Target, a SiaC family regulatory phosphoprotein domain-containing protein from Bacteroidota: MDSLIIEPTEFTPRINFDPENNLFEISGFSRPENVIGFYRPVLKWLDEFSDNVLSKNIDYNKNLLTVNLRMTYFNSASSKFILDILLEFMKYHSRGNEVLINWYYEEGDDEIQESGEEISDMLGYPFNFIPYQT

Starting design, a 65-residue minibinder: MNKKEKKAKIKELKGEKRAYRRASLKTLRKMIEAGLFESEELKAPASYAFGILSGQDEEIDKVAQ

Backbone model:
């Protein structure tokens, strides 16, 4: 299955989903003019990944899936879709995959850190919170 | 509204948004813990909450203009 690679714009993040290395990254700034149009292909790719890779290889379901969230900003409409993306990984976890969610935030950016803590609490799933300095 | 008044209003509106987000997401988590619905069923109630939050984002943007 091919990787999903979406280059960033001024208002949309980078997407880099790499099924060969089990590395799934979302990074940058998210305030899309058409939020549904941006995120629906991402969710569709994850459905295809589940159907074409995870369901076809029982040993693959035991592999670690690493999810990296490196957001500098995202609005509430984007938060809904970030939650939907993470809910897909929670389904993979319930079916046997190990899932590591790395939530990166700049030191002092209380909004990004708090958003991750709230989503983690709502999912009932611990995130790895990674501070960085710039 | 002058620049100082806009800043104060934006801070107020952001505080109200943050408080609503915390309360609504915490409530959804408590409902799951109480067995009222499973976490896979989060999409619909979460969509309602994020719809309200998006409206608050728009209100903040209007003040900032």
């Amino acid at each position: 299955m091919d990787s999903l690679i979406i280059e960033p714009t001024e208002f949309t993040p980078r997407i880099n989903f790499d099924p060969e290395n089990n590395l799934f990254e979302i990074s940058g700034f998210s305030r899309p003019e058409n939020v549904i149009g941006f995120y629906r292909p991402v969710l569709k790719w994850l459905d295809e990944f589940s159907d074409n890779v995870l369901s076809k290889n029982i040993d693959y379901n035991k592999n670690l899936l690493t999810v990296n969230l490196r957001m500098t900003y995202f609005n509430s409409a984007s938060s809904k879709f970030i939650l939907d993306i993470l809910l897909e990984f929670m389904k993979y976890h319930s079916r046997g995959n190990e899932v590591l969610i790395n939530w990166y935030y700049e030191e002092g950016d209380d909004e990004i850190q708090e958003s991750g803590e709230e989503i983690s609490d709502m999912l009932g799933y611990p995130f790895n919170f990674i501070p960085y300095q710039t | 509204m002058n620049k100082k008044e806009k800043k104060a209003k934006i801070k107020e509106l952001k505080g109200e948004k943050r408080a609503y987000r915390r309360a609504s997401l915490k409530t959804l988590r408590k409902m799951i813990e109480a067995g009222l619905f499973e976490s896979e069923e989060l999409k619909a109630p979460a969509s309602y909450a994020f719809g309200i939050l998006s409206g608050q984002d728009e209100e903040i943007d209007k003040v900032a203009q």

The site was largely helical. Binder helix 1 faced the target's acidic E114, E118 and D121 and the hydrophobic M122 beside them. Helix 2 followed the target from S76 to E88, and its far end reached the target loop residue R31. All structures and binding effects described here were predicted rather than measured, and may be mistaken. Each round compared a variant with the reference, the best design up to that point.

## Round 1: F50H

F50H was assessed as a large loss of predicted affinity. Binder F50, in helix 2, had rested against target S79 and K80, whereas the histidine variant could not be placed reliably. The smaller, more polar ring may have suited this surface poorly.

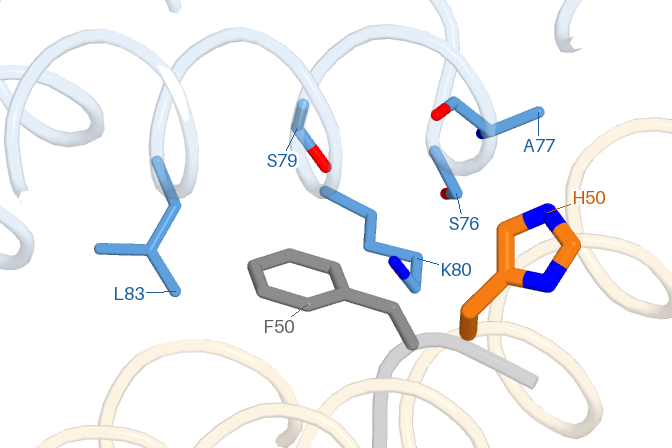
F50H near target S79, K80 and L83, with the old side chain gray, the new one orange and target residues blue. Throughout, dashed lines are the polar contacts of just the one model drawn; only those that persist from model to model count as bonds in the text.

## Round 2: R22V

For R22V, predicted affinity was lower than that of the reference. Binder R22, in helix 1, had formed salt bridges with target E114 and E118. Valine offers neither the charge nor the reach for these, which plausibly explained the decline and the variant's uncertain placement.

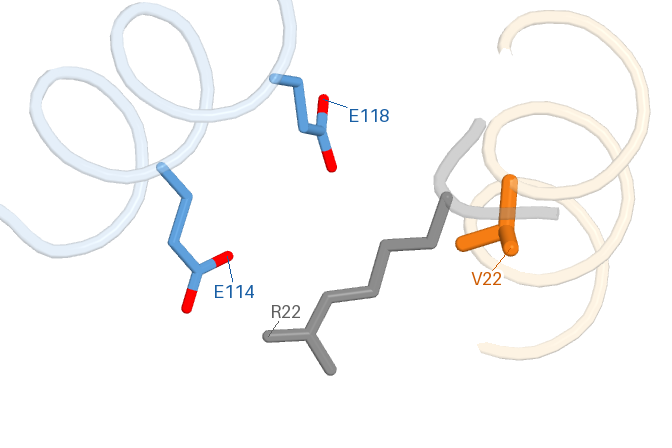
R22V beside target E114 and E118.

## Round 3: F50Y

The binder was modified through F50Y, and its predicted affinity rose sharply. Tyrosine kept the ring against target S79 and K80 while adding a hydroxyl. Elsewhere, binder R21 gained a salt bridge to target E111, and binder S54 a hydrogen bond to the backbone of target A77. The benefit may therefore have come indirectly, from altered seating. This variant became the reference.

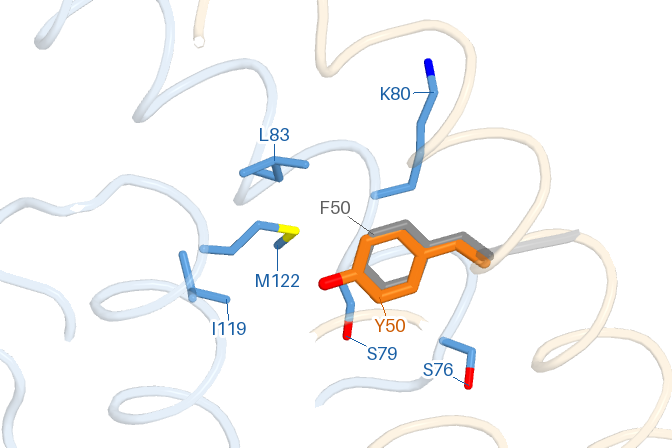
F50Y among target S79, K80, L83 and M122.

## Round 4: S47E

Under S47E, computed affinity fell steeply. Binder S47, in helix 2, had only grazed target K80. Although glutamate might in principle pair with that lysine, no dependable complex emerged, and the original contact did not explain so large a loss.

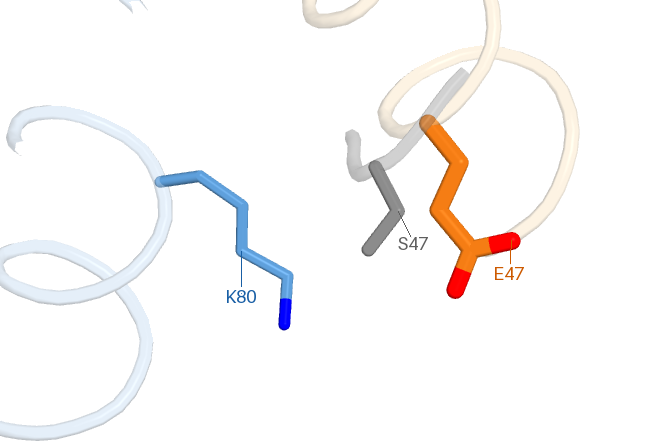
S47E near target K80, with the variant laid onto the reference pose.

## Round 5: L25Y

The binder bearing L25Y was predicted to engage the target more tightly than the reference, and replaced it. Like leucine, this helix 1 tyrosine lay against target E118 and M122, perhaps covering them better with its broad ring.

Binder K14 and R29 gained salt bridges to target E111 and D121, respectively, and binder R18 settled against target E114. Meanwhile, binder R21 lost its bridge to target E111 and its packing against E118, and binder L42 left target M122.

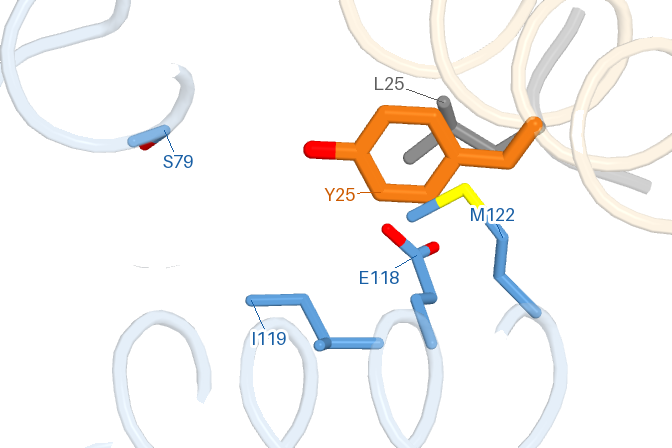
L25Y beside target E118, I119 and M122.

## Round 6: R21N+R29Y

The affinity of R21N+R29Y was expected to sink far below that of the reference. In helix 1, binder R21 had paired with target E114 and E118, while binder R29 had bridged to target D121 and leaned on M122. The variant had no well-defined binding position. Removing positive charge opposite this acidic surface was a likely cause, although the mutations' effects could not be separated.

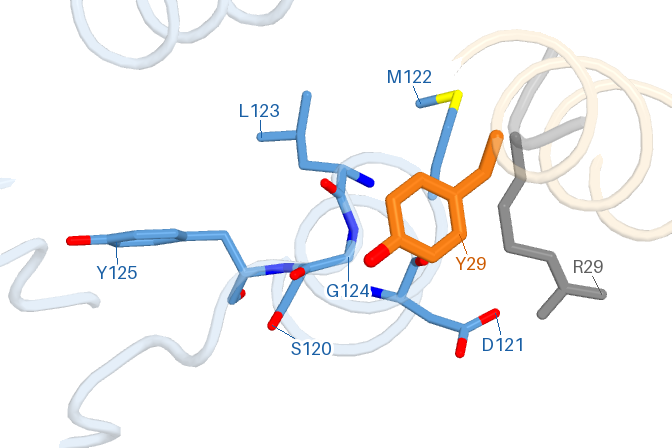
R29Y near target D121, M122 and L123, with the variant laid onto the reference pose.

## Round 7: F37T

F37T registered a gain in predicted affinity and was carried forward. In the binder's connecting loop, F37 had contacted target L87, M90 and K91; the smaller, more polar threonine retained only L87. Binder I32 also lost contact with target L123, and binder E38 its salt bridge to target R95. These losses left the improvement unexplained.

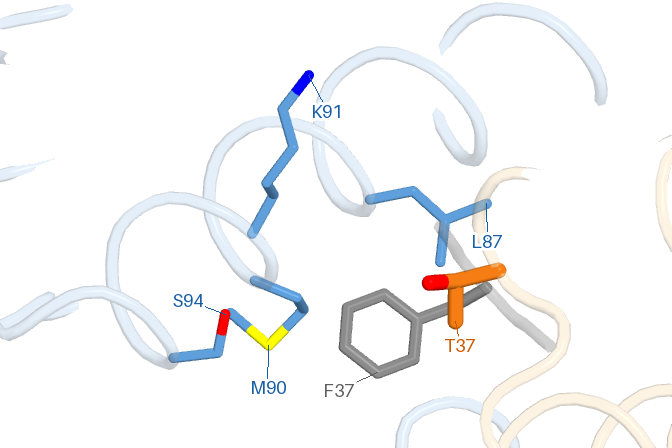
F37T beside target L87, M90 and K91.

## Round 8: A19V

For A19V, modelled affinity was similar to that of the reference, which stayed unchanged. Neither side chain at this helix 1 position made lasting contact with the target, so the added bulk presumably had nothing to act on.

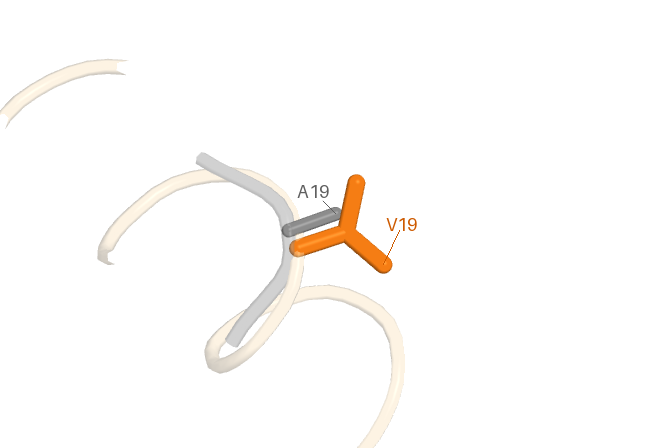
A19V, with no target residue close enough to be drawn.

## Round 9: R21H+Y50E

When the binder was altered through R21H+Y50E, its predicted affinity fell sharply. Binder R21 had bridged to target E114 and E118, and binder Y50 had covered target S79, K80 and L83. No reliable arrangement was found for the variant. Histidine is mostly uncharged and glutamate lacks an aromatic face, so either mutation could have been responsible.

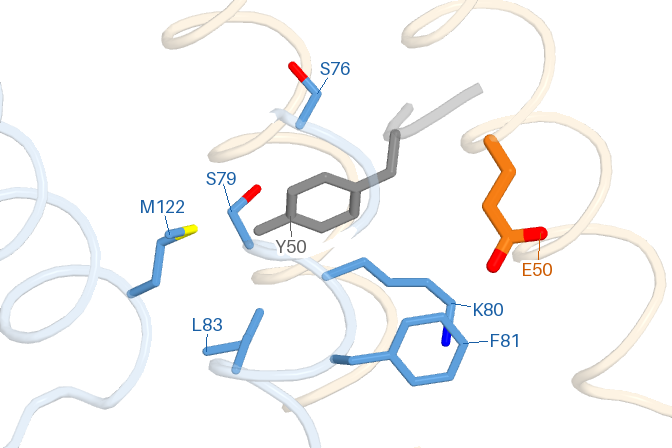
Y50E among target S79, K80 and L83.

## Round 10: D57L

Under D57L, predicted affinity dropped a long way. Binder D57, in helix 2, had hydrogen-bonded to both the backbone and the side chain of target S76. Leucine's side chain cannot accept hydrogen bonds, which may be why the modelled complex became ill-defined.

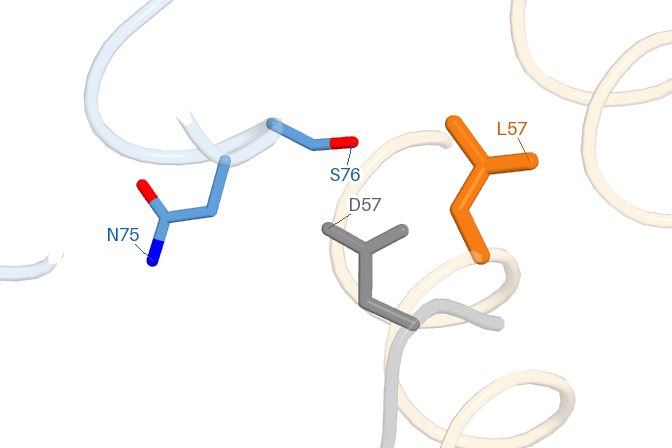
D57L near target N75 and S76, with the variant laid onto the reference pose.

## Round 11: R29K+L42F

The binder bearing R29K+L42F was predicted to hold the target more tightly, and became the reference. Binder K29 preserved arginine's salt bridge to target D121 and its contact with M122. In helix 2, binder F42 rested against target L87, which leucine had only brushed. Binder E38 gained a salt bridge to target K91 but also approached the like-charged target E88. Fuller hydrophobic packing was a plausible contributor, though neither mutation was tested alone.

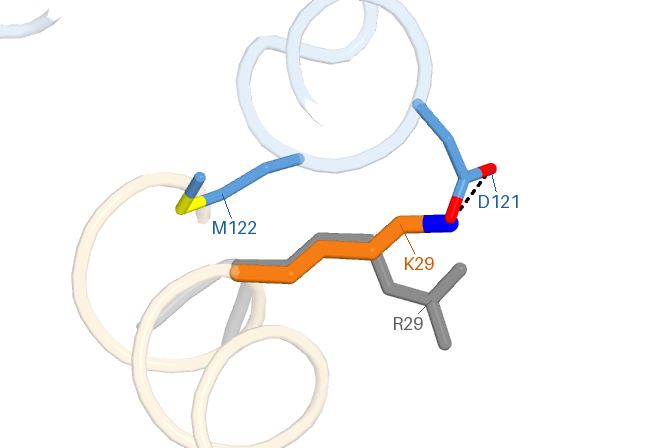
R29K beside target D121 and M122.

## Round 12: Y25Q+Y50R

The affinity of Y25Q+Y50R was expected to lie far below that of the reference. Binder Y25 had covered target E118 and M122, and binder Y50 target S79, K80 and L83. With flexible polar side chains replacing both rings, the binder's placement became uncertain. Lost packing at either position could have accounted for this, and arginine may also have been repelled by target K80.

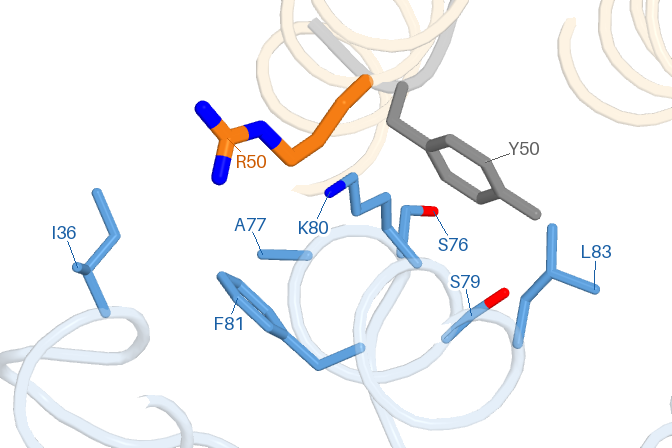
Y50R among target S79, K80 and L83.

## Round 13: D57T

The computed verdict on D57T was a large loss of affinity. Binder D57 had hydrogen-bonded to target S76, whereas the variant gave no trustworthy complex. Threonine can form hydrogen bonds, but it is neutral and branches close to the backbone, suggesting that polarity alone was insufficient here.

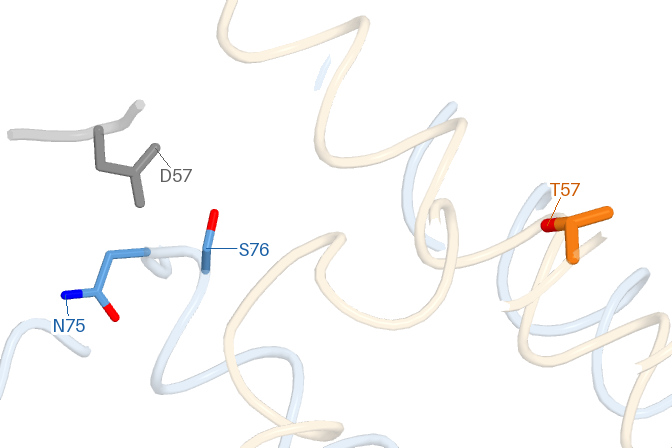
D57T near target N75 and S76, with the variant laid onto the reference pose.

## Round 14: Y50F

For Y50F, predicted affinity was similar to that of the reference, and tyrosine was retained. Both rings lay against target S79, K80 and L83, so the hydroxyl appeared dispensable in this background. Its large advantage in round 3 may have depended on the surrounding sequence, which had since changed; the contacts did not resolve the difference.

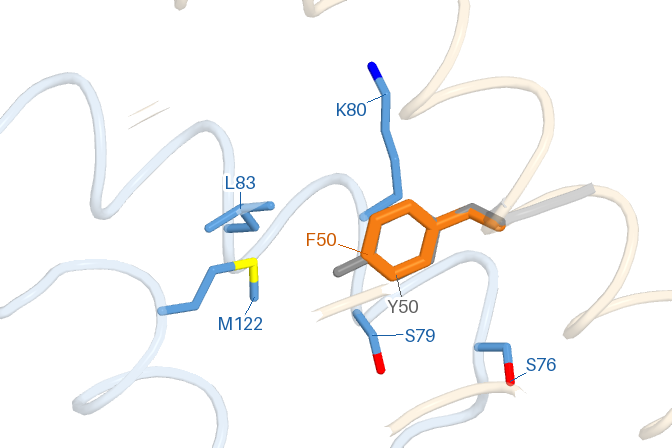
Y50F among target S79, K80, L83 and M122.

## Round 15: D61N

The binder was modified through D61N, and its predicted affinity held steady. Near the end of helix 2, a salt bridge with target R31 gave way to a glancing contact, suggesting that this charge pair contributed little. The mutation was not kept.

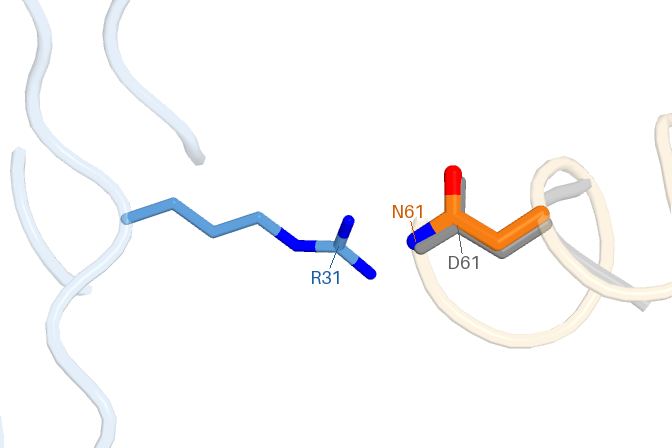
D61N beside target R31.

## Round 16: D57E

Under D57E, modelled affinity stayed about level, and the reference kept aspartate. Glutamate maintained the hydrogen bonds to the backbone and side chain of target S76 and added packing against target N75 and S76. Set against leucine and threonine, this suggested that the carboxylate mattered more than its exact reach.

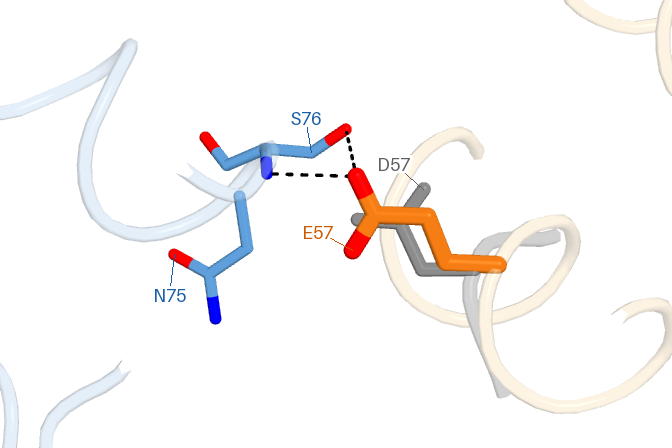
D57E beside target N75 and S76.

## Round 17: E38D

The affinity of E38D was expected to remain close to that of the reference, and the mutation was not adopted. In the binder's loop, the shorter aspartate kept the salt bridge to target K91 and no longer lay near target E88. Relieving that like-charge approach apparently mattered little.

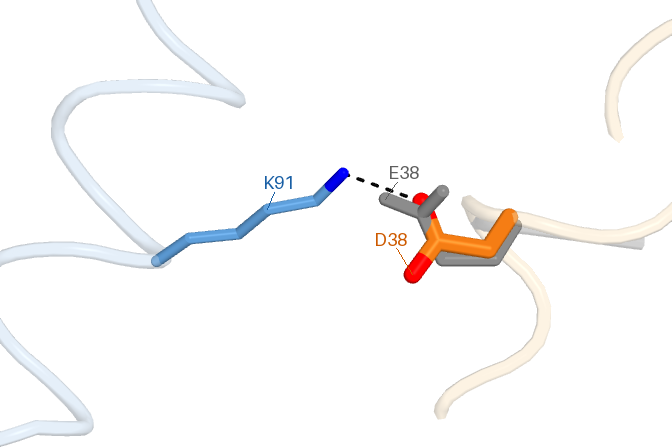
E38D beside target K91.

## The resulting design

The best design carried L25Y+R29K+F37T+L42F+F50Y. It ranked far above the start in predicted binding, and its interface was modelled with confidence.

Final sequence: MNKKEKKAKIKELKGEKRAYRRASYKTLKKMIEAGLTESEEFKAPASYAYGILSGQDEEIDKVAQ

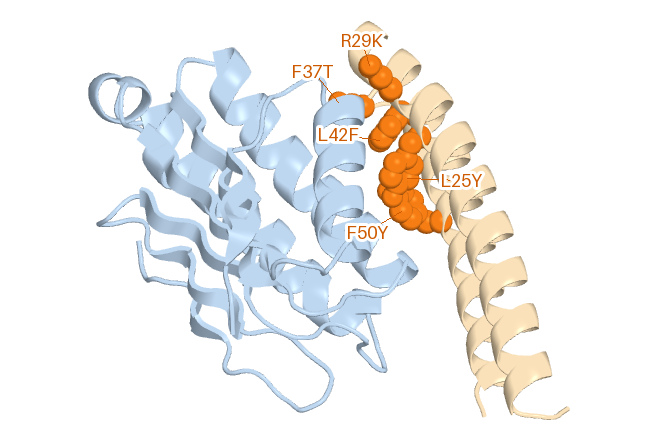
The whole final complex, with the target pale blue, the binder pale orange and side chains that differ from the start as orange spheres.

Against this target, the predictions favored a positively charged helix 1, with binder K14, R18, R21, R22 and K29 facing target E111, E114, E118 and D121. They preferred tyrosine to leucine at binder position 25, over target E118 and M122. Helix 2 did best with tyrosine or, in the later background, equally phenylalanine at position 50, against target S79, K80 and L83, and with aspartate or glutamate at position 57, against target S76. Near target L87, they favored binder T37 and also F42, the latter tested only alongside K29.

The mutations tried at binder positions 19, 38 and 61 made little difference. The predictions disfavored removing positive charge from helix 1, placing glutamate at position 47, exchanging the ring at position 50 for histidine or a charged side chain (the latter tested only in double mutants), and giving up the carboxylate at position 57.